The starting design is a nanobody that sits against a mostly helical surface of a Tyr recombinase domain-containing protein from Actinomycetes. All structures and binding effects described here are computed, not measured.

Target sequence: MKLRRPKTSGEVDRRSVVNPAQARELLVALTYCGRTRGPMLAAMFACMYFSGLRPAEAAGLREKDCHLPSSGWGLLTLEKTRPQSGKRFTDSGEGFDERGLKHRAEGTTRIVPIPPELVTILRTHLETYGTAKDGRLFRTRTGGVISASAYAKIWKEARTYALTPEQVASPLAARPYDLRHAAVSLWLNAGVHAPEAAERAGHGIDVMLRVYAKCIDGQCEIANQRIEVALVS

Starting design: QWQLVESGGGLVQAGGSLRLSCTASGFTISTYNVGWYRQTAGNEREWVAVIFKSGRIIYADSVKGRFTISRDNAKNTVYLQMNSLKPEDTAVYYCAAGRQFFFGGFHWGQGTPVTVSS

Numbering is sequential along each chain and follows no antibody scheme. Binder Trp47 in the framework and Val50, Phe52 and Ile58 in CDR2 gather around target Tyr32, with Trp47 and Ile58 also reaching target Tyr161. In CDR3, Phe101 and Phe102 cover a largely nonpolar patch around target Ile121. Polar links include a salt bridge from binder Glu46 to target Arg35 and a hydrogen bond from binder Ser54 to target Glu25. Each variant is compared with the reference, the best design up to that point.

According to the structural model, mutating Asn33 to Leu and Phe101 to Ile greatly increases binding. In CDR1, Asn33 only grazes target Val28, whereas Leu33 packs against target Tyr32. Ile101 keeps target Leu27, Ala42 and Ile121 but gives up Val28 and Thr31. The pose shifts, bringing binder Phe52 onto target Tyr161 and moving the hydrogen bond of binder Ser54 to that residue's backbone. Added nonpolar cover for Tyr32 may help, though neither mutation can be credited alone. This variant becomes the reference.

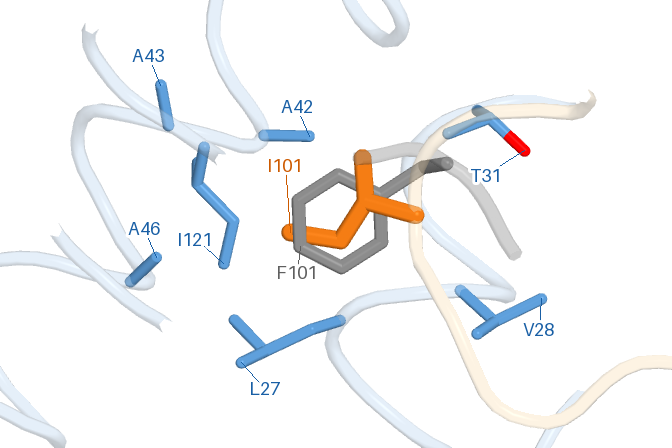
Phe101 to Ile, with the old side chain gray, the new one orange and target residues, including Leu27, Ala42 and Ile121, blue. The close-ups each come from a single predicted structure, whose polar contacts are dashed; some don't hold up in repeat predictions, and the text doesn't count them.

With Arg99 to Tyr and Phe102 to Gln, predicted affinity sinks far below that of the reference. Tyr99 rests on target Arg24, which Arg99 hardly reaches. Phe102 lies against target Ile121 and Thr124, but Gln102 retains only Thr124. A polar amide is plausibly a poor substitute for a ring beside isoleucine, although the two mutations are not separated.

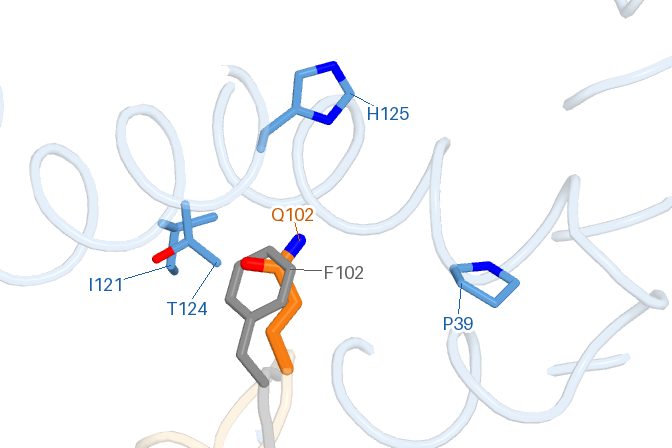
Phe102 to Gln, with target Pro39, Ile121, Thr124 and His125.

Set against the reference, the variant with Leu33 to Tyr and Ile58 to Leu is predicted to bind more weakly. Tyr33 leaves target Tyr32 for Val28 and Glu25, hydrogen bonding to the latter, while Leu58 keeps the partners of Ile58. The pose shifts and binder Phe52 loses target Tyr161, so the new polar contact may not repay the rearrangement.

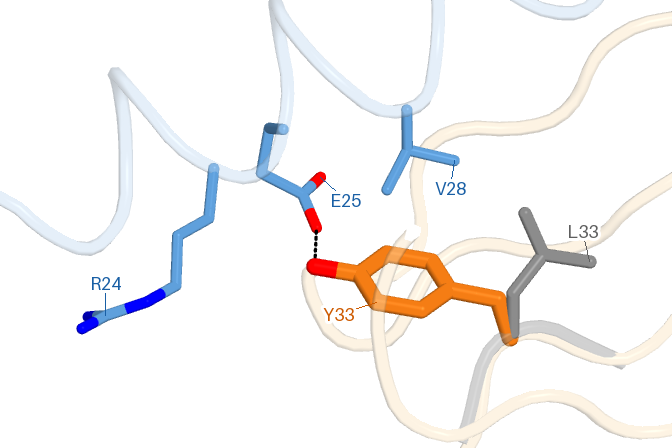
Leu33 to Tyr near target Arg24, Glu25 and Val28, with the old binder laid onto the new pose.

When Ile58 to Met is introduced alone, computed affinity falls sharply. Ile58 packs against target Tyr32 and Tyr161, whereas the methionine variant cannot be placed reliably on the target. The site may need a compact, branched side chain rather than a long, flexible one.

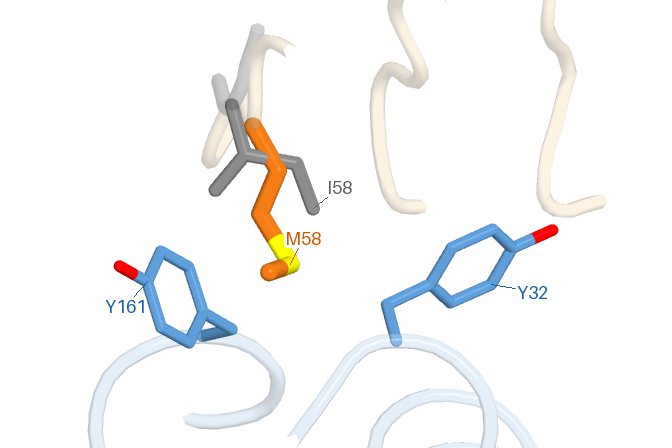
Ile58 to Met, with target Tyr32 and Tyr161.

Relative to the reference, Phe103 to Leu makes the modelled interaction weaker. Phe103 only brushes target Tyr32, and Leu103 has no lasting contact with the target. So small a change in contacts does not explain the result.

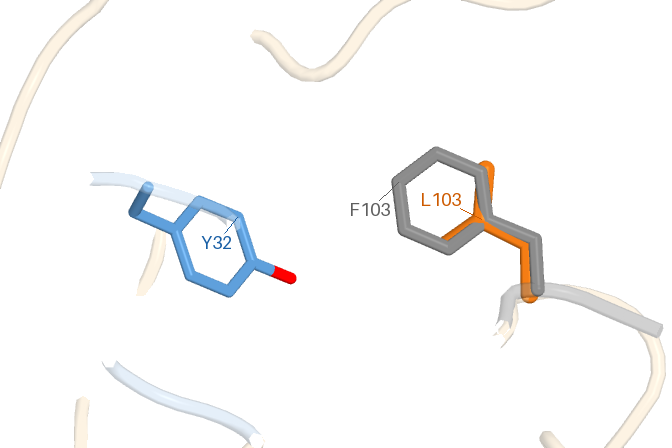
Phe103 to Leu, with target Tyr32.

In the model, Val50 to Ala greatly decreases binding. Val50 presses against target Tyr32, and with alanine no dependable pose emerges. Removing two methyl groups probably leaves a gap in the nonpolar surface that receives this ring.

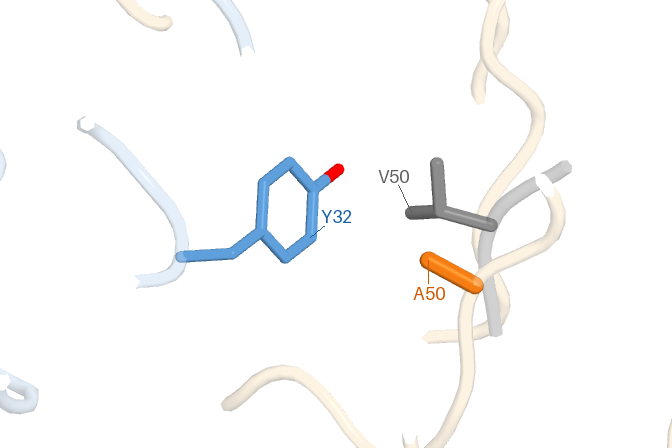
Val50 to Ala beside target Tyr32.

For the variant combining Phe52 to Leu, Ser54 to Met and Ile58 to Tyr, expected affinity drops far below that of the reference. All three original residues engage target Tyr161, and Phe52 and Ile58 also meet target Tyr32. The variant's placement is uncertain, so its contacts cannot be read, and the loss cannot be assigned to one mutation.

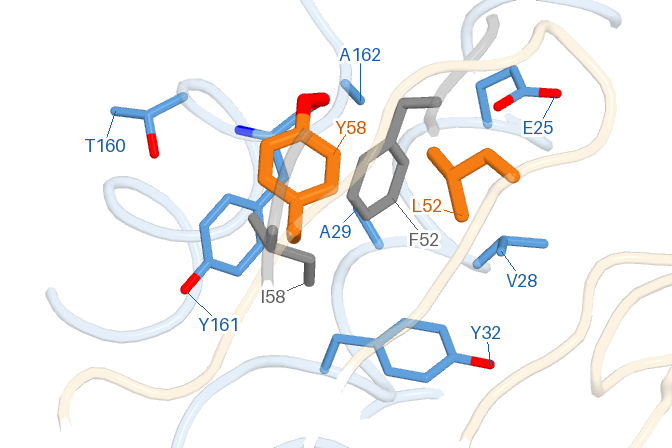
Ile58 to Tyr and Phe52 to Leu, with target residues including Ala29, Tyr32 and Tyr161.

The variant carrying Phe52 to Ile, Arg56 to Gly and Arg99 to Glu is predicted to bind about as well as the reference. Position 52 trades target Ala29, Tyr32 and Tyr161 for Ala162, Gly56 scarcely reaches the Tyr161 that Arg56 lies against, and Glu99 loses the arginine's marginal contacts. In the shifted pose, binder Lys53 and Ser54 form hydrogen bonds to target Glu25, which may offset the lost packing. The reference is retained.

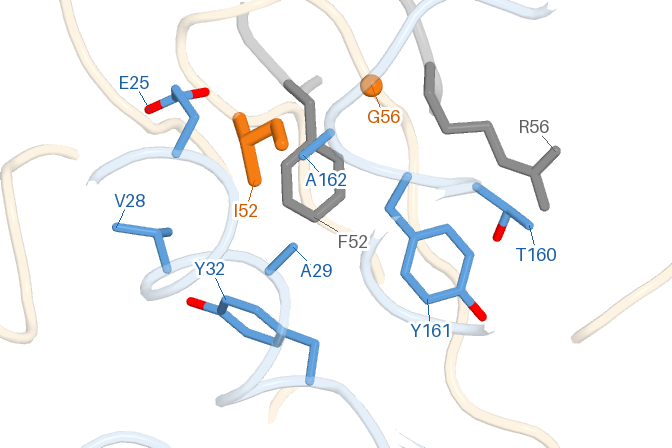
Phe52 to Ile and Arg56 to Gly, with target residues including Ala29, Tyr32, Tyr161 and Ala162.

When Lys53 to Pro enters the binder, predicted affinity falls. Lys53 lies along target Glu25, which proline only skims. Binder Ser54 turns its hydrogen bonding toward Glu25, and binder Phe52 loses both target Tyr32 and Tyr161. The cost may come from that lost aromatic packing, or from removing a positive charge beside an acid.

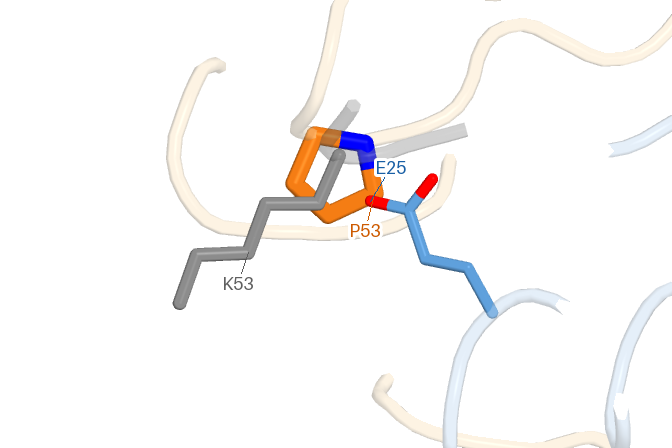
Lys53 to Pro near target Glu25, with the old binder laid onto the new pose.

Compared with the reference, Phe52 to Ile together with Ser54 to Trp makes the computed interaction much weaker. No trustworthy pose remains to replace the packing of Phe52 or the bond from Ser54 to the backbone of target Tyr161. Because Ile52 is tolerated in an earlier combination, the bulky tryptophan is the likelier cause, though it is not tested alone.

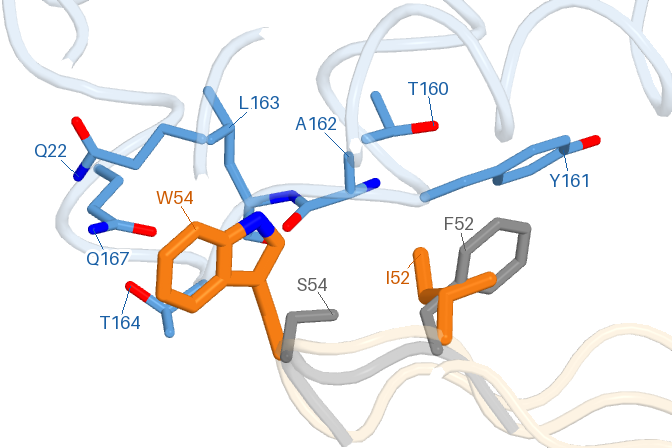
Phe52 to Ile and Ser54 to Trp, laid onto the earlier design's pose, with target residues including Tyr161, Ala162 and Leu163.

According to the model, Leu33 to Phe increases binding. Position 33 moves its contact from target Tyr32 to Val28, and binder Phe52 likewise moves from the two target tyrosines to Glu25 and Val28. A larger nonpolar side chain may fit well against Val28 here. The earlier Tyr33 also reaches Val28, but carries a hydroxyl and comes with Leu58. The Phe33 variant becomes the reference.

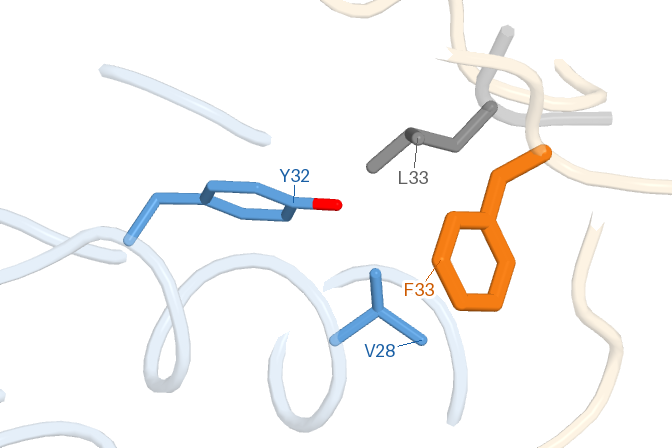
Leu33 to Phe, with target Val28 and Tyr32.

With Ser54 to Leu, Ile58 to Leu and Phe106 to Leu, modelled affinity sinks below that of the reference. In this reference Ser54 bonds to target Glu25 through both side chain and backbone. Leu54 keeps only the backbone bond, while packing against target Ala21, Gln22 and Glu25. Leu58 still meets both target tyrosines, Leu106 loses a faint contact with target Tyr32, and binder Arg56 loses its bond to the backbone of target Tyr161. Lost hydrogen bonds or the altered branching at position 58 could be responsible.

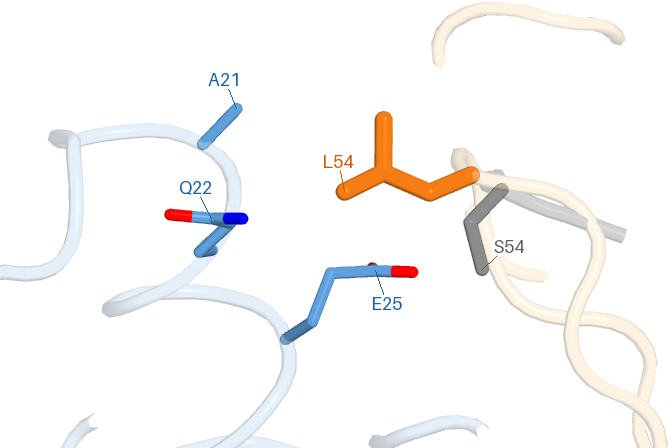
Ser54 to Leu, with target Ala21, Gln22 and Glu25.

Against the reference, the variant with Gln100 to Arg and Gly104 to Leu is predicted to bind more tightly. Gln100 only grazes target Val28 and Thr120, and Gly104 has no stable partner. Arg100 now reaches target Glu117, and Leu104 settles on target Thr120 and Ile121. Charge complementarity and wider nonpolar coverage may both contribute, and both mutations pass into the reference.

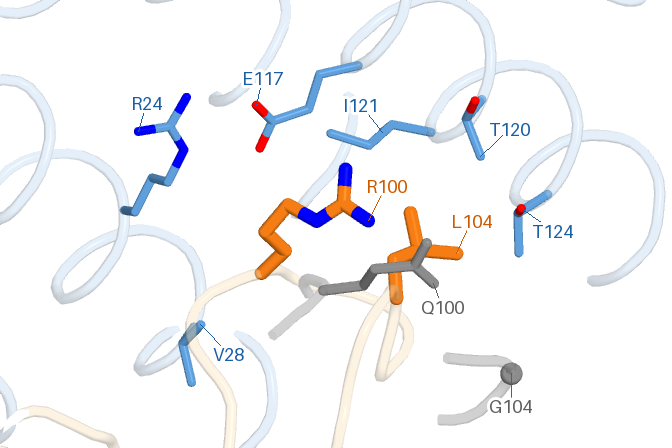
Gln100 to Arg and Gly104 to Leu, with target residues including Arg24, Glu117, Thr120 and Ile121.

When Phe33 to Leu, Arg56 to Phe and Ile58 to Val are introduced together, predicted affinity rises. Leu33 keeps target Tyr32 but releases Val28, and Val58 keeps target Tyr161 but releases Tyr32. Phe56 gives up the arginine's hydrogen bonds to the backbone of target Thr160 and Leu163, and lies against Thr160 as well as Tyr161. Elsewhere, binder Phe52 regains target Tyr32, binder Lys53 forms a salt bridge with target Glu25, and binder Phe106 reaches target Val28. Since Phe33 outranks Leu33 in the earlier single comparison, the gain probably comes from the other mutations or from the combination. All three are kept.

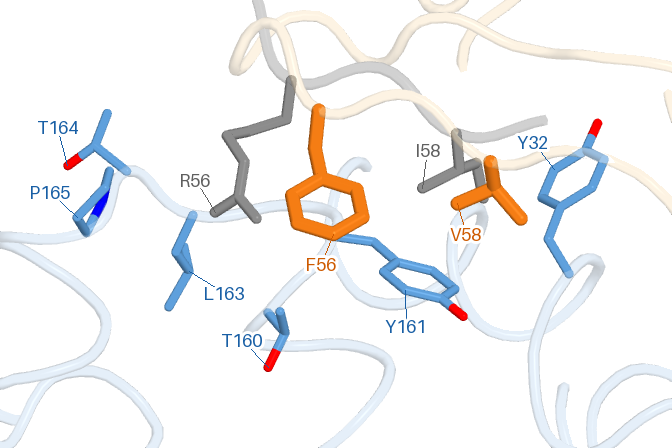
Arg56 to Phe and Ile58 to Val, with target residues including Tyr32, Thr160, Tyr161 and Leu163.

This last variant is the best overall, with a confidently modelled interface and predicted binding far above that of the start. Its net mutations are Asn33 to Leu, Arg56 to Phe, Ile58 to Val, Gln100 to Arg, Phe101 to Ile and Gly104 to Leu.

Final design: QWQLVESGGGLVQAGGSLRLSCTASGFTISTYLVGWYRQTAGNEREWVAVIFKSGFIVYADSVKGRFTISRDNAKNTVYLQMNSLKPEDTAVYYCAAGRRIFFLGFHWGQGTPVTVSS

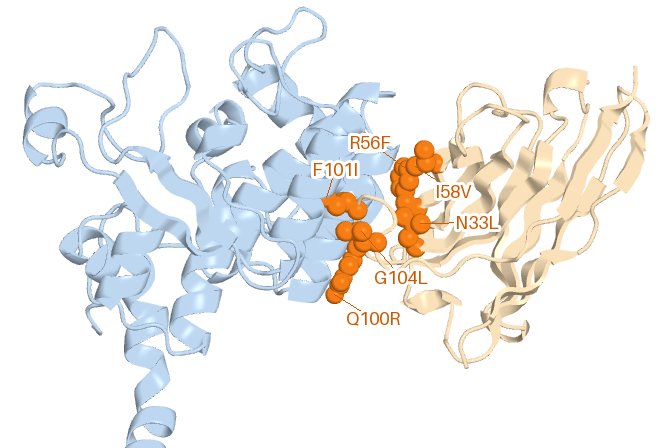
The final complex, with the target pale blue, the binder pale orange and side chains that differ from the start as orange spheres.

The predictions favor a binder that covers two largely nonpolar regions of this target. The first, around target Tyr32 and Tyr161, is held by binder Leu33, Trp47, Val50, Phe52, Phe56 and Val58, with a hydrogen bond from binder Tyr37. The preferred side chains are leucine or phenylalanine at 33, valine over alanine at 50, and beta-branched isoleucine or valine at 58. The second, around target Leu27, Ala42, Thr120 and Ile121, takes the hydrophobic CDR3 residues Ile101, Phe102 and Leu104. Alongside these, the favored design pairs binder Lys53 and Arg100 with target Glu25 and Glu117, and keeps a small hydrogen-bonding serine at binder position 54.

Single mutations in the binder argue against Ala50 and Met58 most strongly, and also against Pro53 and Leu103. Bulky residues at 54, Leu58, Tyr33 and the pairing of Tyr99 with Gln102 also accompany weaker predicted binding, but that evidence comes only from combined mutations.